Biochemist: The target is bacterial pyruvate formate-lyase-activating enzyme: MASPDRPLGGWNTAARKASGLRAVRPSIQGWVHSSEIGGAVDGPGIRYVLFLSGCMLRCRYCHNPDTWHMHHGKPTSSKAVLADLARYAKFLIHAKGGLTLSGGEPLVQPDFTHAILRGAKEMGLHTALDTAGFLGLHADDYLLADVDLVLLDIKAFSEETYRDLTGVALQPTLDFAERLARMGKPVWLRYVLVPGLTDKFDEIEGLAAFAAKLGNVERVDILPFHKLGEFKWAAEGIPYTLADTPPPTPELAERVRETFRAHGLLAV

The starting nanobody is: QLQLVESGGGLVQAGGSMRLSCAASRNIINYSTGWHRQAPGKQRELVAKIVDGYTFYADSVKGRFTISRDNTKNTVYLQMNSLKVEDTAVYYCAAFDLDLGLRYWGQGTQVTVSS

In silico complex, binder last:
Amino acid sequence: MASPDRPLGGWNTAARKASGLRAVRPSIQGWVHSSEIGGAVDGPGIRYVLFLSGCMLRCRYCHNPDTWHMHHGKPTSSKAVLADLARYAKFLIHAKGGLTLSGGEPLVQPDFTHAILRGAKEMGLHTALDTAGFLGLHADDYLLADVDLVLLDIKAFSEETYRDLTGVALQPTLDFAERLARMGKPVWLRYVLVPGLTDKFDEIEGLAAFAAKLGNVERVDILPFHKLGEFKWAAEGIPYTLADTPPPTPELAERVRETFRAHGLLAV
Amino acid sequence: QLQLVESGGGLVQAGGSMRLSCAASRNIINYSTGWHRQAPGKQRELVAKIVDGYTFYADSVKGRFTISRDNTKNTVYLQMNSLKVEDTAVYYCAAFDLDLGLRYWGQGTQVTVSS
């Protein structure tokens, strides 16, 4: 069900009836890895990027394996997060940016995620949700009403490659992408290009065709594989299976971008 | 904020042609722009999109519809040829600000194709 049900938005409670008088919004407890002020790849403008703990994917190229286990994060209230975000709100608005919810997978903690999104919207901030979409059913229409832009990772375009890469099924992510399209929710599609793993052009062609037909994919980011997070794998005591994998050549990356452009998509 | 105003809709006989216009309140060079439609009882669907010179057309309109942009008038056009009764819908202009990451919609214009 992708119908908007209230112009004011809201929490997953009867809060609309009481919204004009509430002294204190409910504070939701959650698990936070870190936050930072970032740019470019995390949404438009300058972003306050909040990295939540918890992820059920086990991506072979994960840059943040220290976010996999939710309870390895810091217990933090949504009120405390919003108080910190508020310190930057005017700067972020001036810098034409906003809040990006990221981490492991924010939808592992949907109520915490939504409380922060709602608060950010109340501050007048642009909001982005950075998700692999596997837990798309955790994002109800109320949560999505408070998201201006979804940064959607579609990490591979076959069940075989996707499971090898992530440890989970592809179809839930595709179902979420189609739901976002029916809602008209803007998407930036992200694709990490890994030589020998995600450089299969029949799959890339399939993904480009799929994304183009959705109608809400406004940008495709082809992200060259990097080993920037490799030290975190060692710190977690986990073997890094891509240690010998080179980054893609600029020529390979450009060929992939041209594949998406041939389908009418803006690819960078 | 960006304002989009559609015009050019109305009644047309099947097999006819119609051109929709979408006037934007400011320069749209850094925008993805396009047309969506919503027929009675159906969900809104993308019809055509243009961004950075790249175009997309829904399968149902390929070869019949052409999207274009006039930079001097800040206007997006949809030329609709060989119209069919199933093209009957409210047509909405849409723009996405590539710098700010925000979507804008027009109010829509009715297109009715009679047999």

Where do they meet?

Structural biologist: All structures and binding effects here are computed, not measured. Numbering runs sequentially along each chain. The site surrounds target E218, which pairs with binder S32 and R103. The binder's CDR2 covers target A212, K213, V217, R261, G264 and L266, while CDR3 reaches target residues including K96, H126, L149 and P186.

Biochemist: The first trial is F56Y in the binder's CDR2, where phenylalanine rests against target A212 and K213. What happens?

Structural biologist: Predicted binding is much stronger, making this the current lead. Tyrosine keeps both neighbours, although binder D59 loses its salt bridge to target K213. The hydroxyl may suit a partly exposed position, but the contacts don't explain the gain.

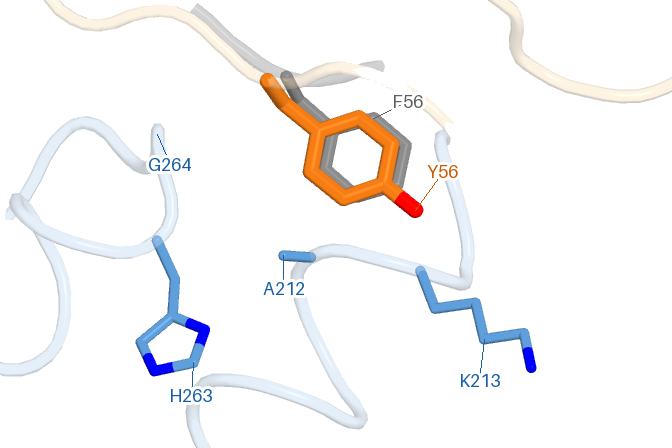
F56Y beside target A212 and K213, with the old side chain gray, the new one orange and target residues blue. Only one of the repeated predictions is pictured each time, with dashes for its possible hydrogen bonds; the text counts only contacts that most of the models share.

Biochemist: In CDR3, L98 touches target L266 and L100 touches target K96. What about L98M with L100F?

Structural biologist: That variant is expected to be a much weaker binder, and it cannot be placed reliably on the target. Phenylalanine may be too bulky, but this trial cannot separate the swaps.

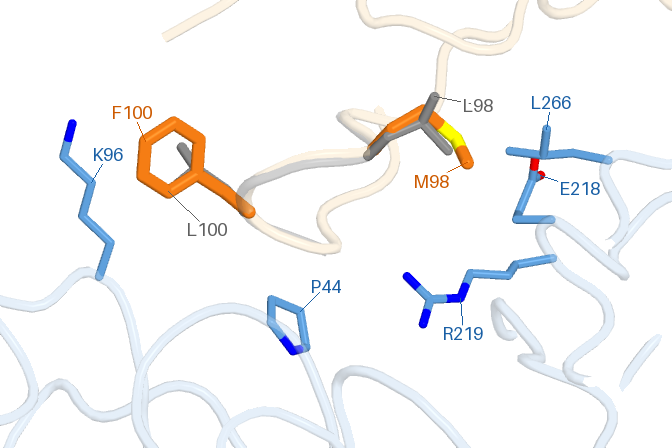
L98M and L100F with target P44, K96 and L266.

Biochemist: And D52K with Y56W? Binder D52 lies against target L266, and Y56 against A212 and K213.

Structural biologist: The predicted effect is strongly negative. K52 still meets L266, while W56 contacts target K213, L214 and G215, hydrogen-bonding to the K213 backbone. Binder K49 gains a hydrogen bond to the G215 backbone, but framework Q43 leaves target R182. The binder may be shifting into a poorer fit despite the added bonds.

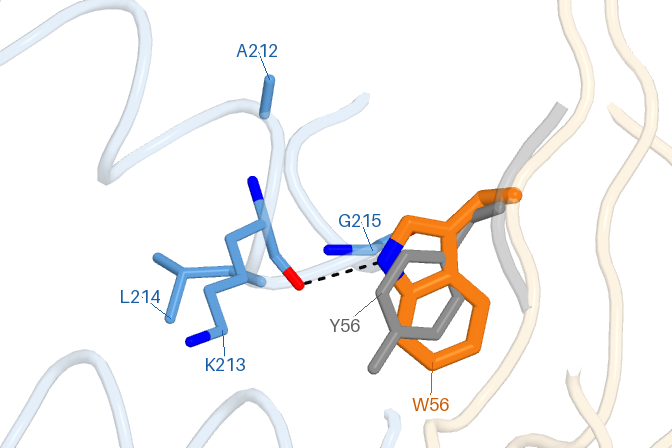
Y56W near target A212 through G215, with the old binder laid onto the new pose.

Biochemist: T55 in CDR2 only grazes target H263 and G264. How does T55I fare?

Structural biologist: Predicted binding is stronger, so I55 joins Y56 in the current lead. Isoleucine merely brushes G264, but binder Y54 now reaches target L266, suggesting an indirect benefit through loop positioning.

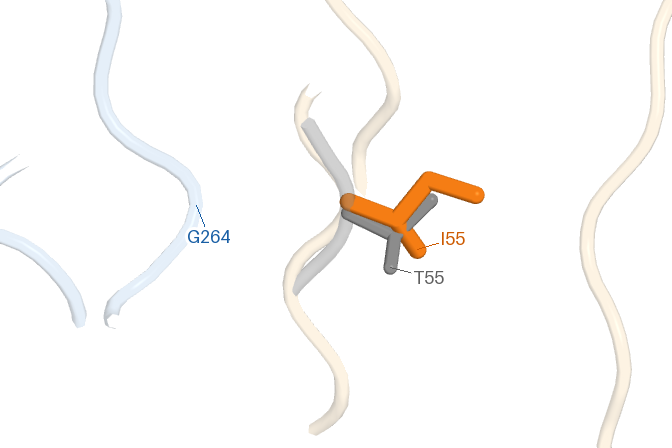
T55I beside target G264.

Biochemist: So Y54 spans target R261, G264 and L266, and binder L98 also meets L266. What do Y54V and L98V do together?

Structural biologist: Predicted binding is far weaker, with no dependable bound arrangement. The shorter valines probably cover this patch poorly, though neither can be blamed individually.

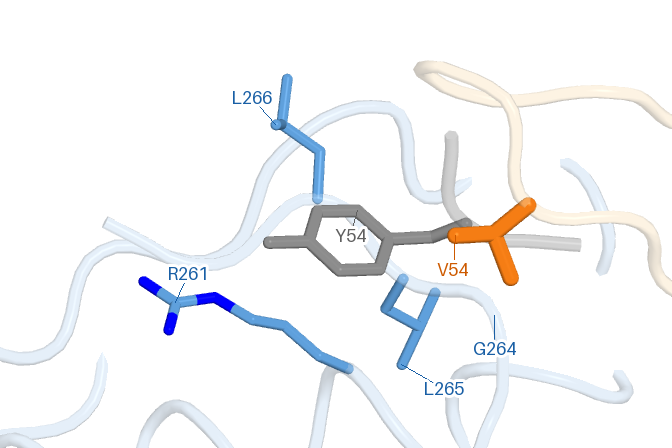
Y54V with target R261, G264, L265 and L266.

Biochemist: What about D52E, at the aspartate beside target L266?

Structural biologist: Predicted binding is essentially unchanged, and the current lead keeps D52. Glutamate also touches L266 and retains the negative charge, so the extra length seems tolerated.

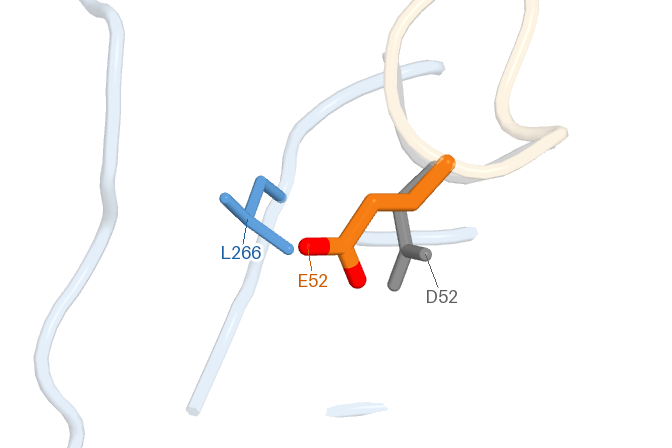
D52E beside target L266.

Biochemist: And D52V, at that same contact?

Structural biologist: The predicted effect is strongly negative, and no convincing complex emerges. Valine might look a natural partner for leucine, but the loop may need a polar side chain here or tolerate branching near the backbone poorly.

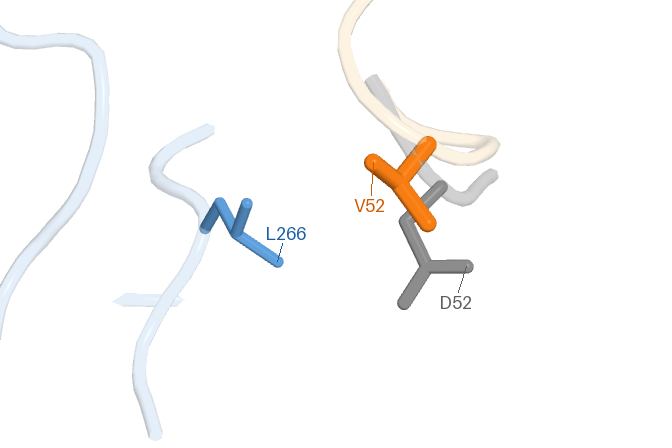
D52V beside target L266.

Biochemist: How does Y56W do alone, replacing the tyrosine against target A212 and K213?

Structural biologist: It is expected to be a much weaker binder. Tryptophan keeps those partners, but binder Y54 loses target L266. Both trials containing W56 fare badly, suggesting that the larger ring disturbs how CDR2 sits.

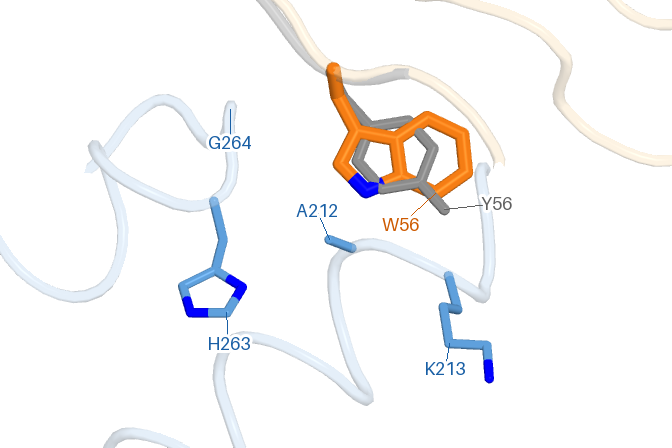
Y56W with target A212, K213, H263 and G264.

Biochemist: Binder F96, in CDR3, sits against target P186 and E218. What does F96Y do?

Structural biologist: Predicted binding is weaker. Tyrosine keeps those contacts and adds a hydrogen bond to target W188, but binder L102 loses target H126 and D148. Accommodating the hydroxyl may cost more in loop packing than the bond returns.

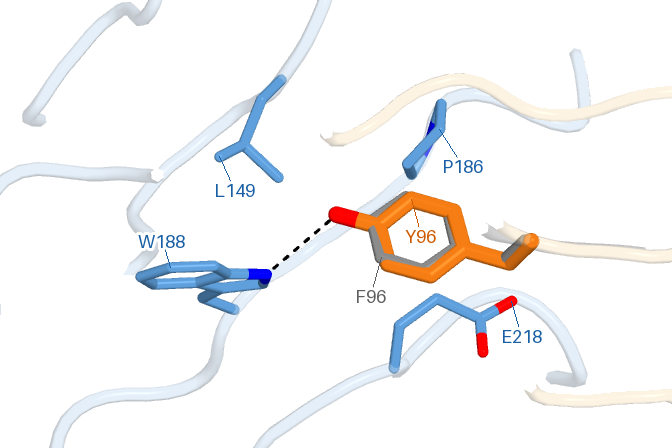
F96Y among target L149, P186, W188 and E218.

Biochemist: S32 in CDR1 hydrogen-bonds to target E218. What about S32G?

Structural biologist: The predicted effect is large and negative, leaving the binder's placement uncertain. Glycine removes the bonding hydroxyl and makes the backbone more flexible, and either could matter.

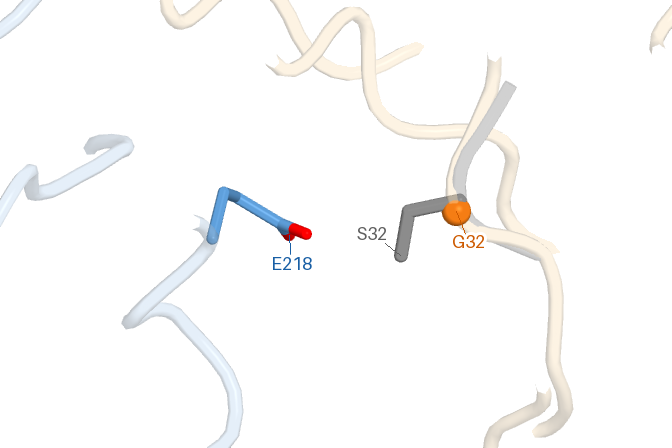
S32G beside target E218, with the variant laid onto the earlier design's pose.

Biochemist: How about G53K with L100A? Binder G53 has no consistent target contact, while L100 touches target K96 and hydrogen-bonds through its backbone to H126.

Structural biologist: This is expected to be a stronger binder, and both swaps enter the current lead. K53 also lacks a steady partner, and A100 just skims target P44 and H126. Binder F96 picks up target L149, while D52 leaves target L266. The loops may settle better, but neither swap can take sole credit.

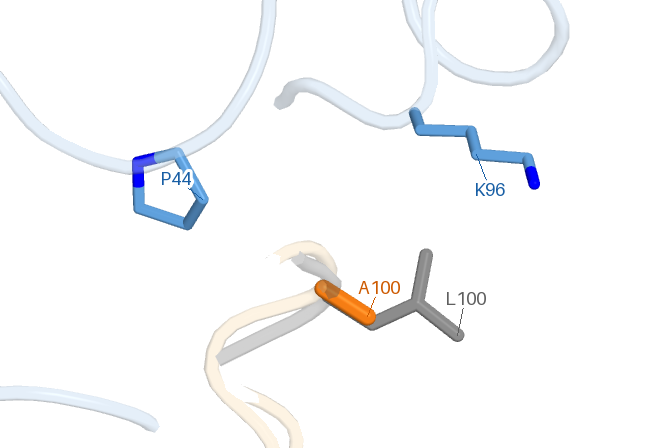
L100A near target P44 and K96.

Biochemist: Then S32K with A100V, replacing the serine bonded to target E218 and the alanine skimming P44 and H126?

Structural biologist: Predicted binding is much weaker, without a trustworthy structure to inspect. Lysine complements glutamate's charge but may not fit where serine does. Valine could also contribute.

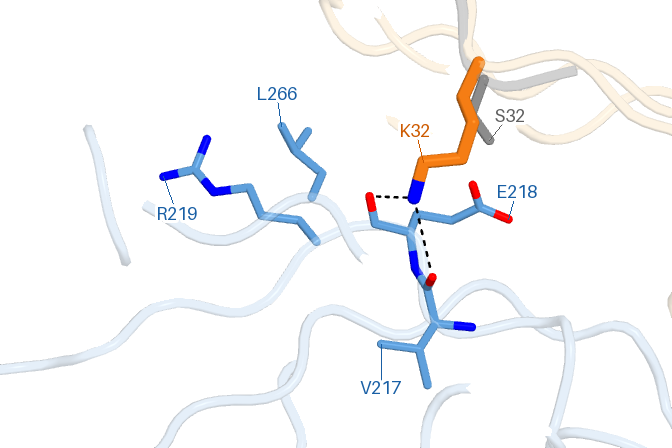
S32K with target V217, E218, R219 and L266.

Biochemist: Binder K49 hydrogen-bonds to the backbone of target V217 and forms a salt bridge with E218. What does K49M do?

Structural biologist: The predicted effect is strongly negative, with no well-defined complex. Methionine is similar in size but lacks the charged amino group, so losing those polar interactions is the likely cause.

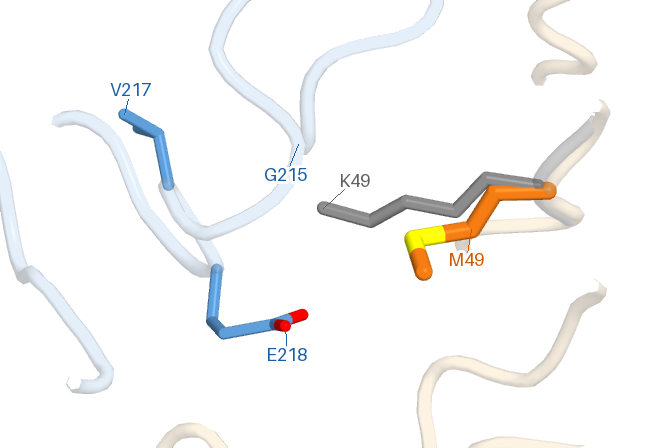
K49M near target G215, V217 and E218, with the variant laid onto the earlier design's pose.

Biochemist: And L98M alone, where leucine meets target L266?

Structural biologist: Predicted binding is about the same, so L98 stays. Methionine touches L266 only lightly, which apparently suffices. That points toward L100F as the trouble in the earlier pair, although the surrounding sequence differs.

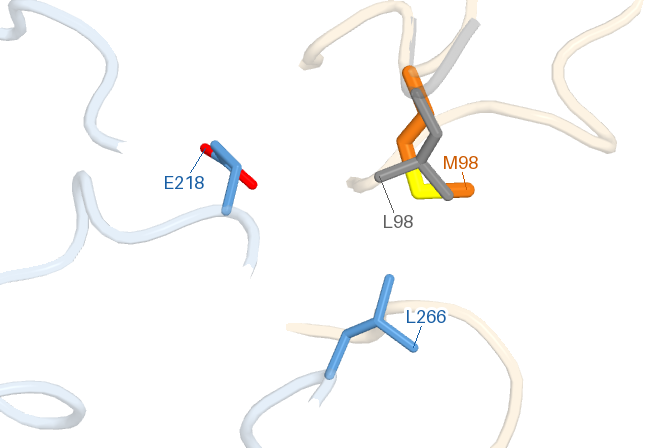
L98M near target E218 and L266.

Biochemist: Which design comes out best overall?

Structural biologist: The one carrying G53K, T55I, F56Y and L100A, expected to be a much stronger binder than the start: QLQLVESGGGLVQAGGSMRLSCAASRNIINYSTGWHRQAPGKQRELVAKIVDKYIYYADSVKGRFTISRDNTKNTVYLQMNSLKVEDTAVYYCAAFDLDAGLRYWGQGTQVTVSS

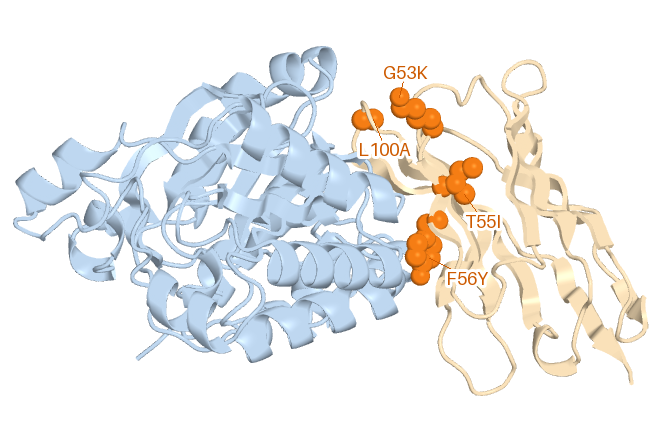
The final complex, with the target pale blue, the binder pale orange and side chains that differ from the start as orange spheres.

Biochemist: What does this target want from a binder?

Structural biologist: The predictions favor polar partners around target E218: a small hydrogen-bonding serine at binder position 32, and positive charges at K49 and R103. Around them, they favor aromatic and aliphatic packing, with binder Y56 on target A212 and K213, F96 on L149 and P186, and V51, Y54 and L98 on L266.

Within the binder's loops, they favor an acidic residue at 52, isoleucine at 55, and K53 together with A100. They argue against tryptophan at 56, valine at 52, tyrosine at 96, shortening 54 and 98 together, removing E218's partners, and probably a bulky ring at 100. An extra hydrogen bond does not appear worth disturbing the packing around it.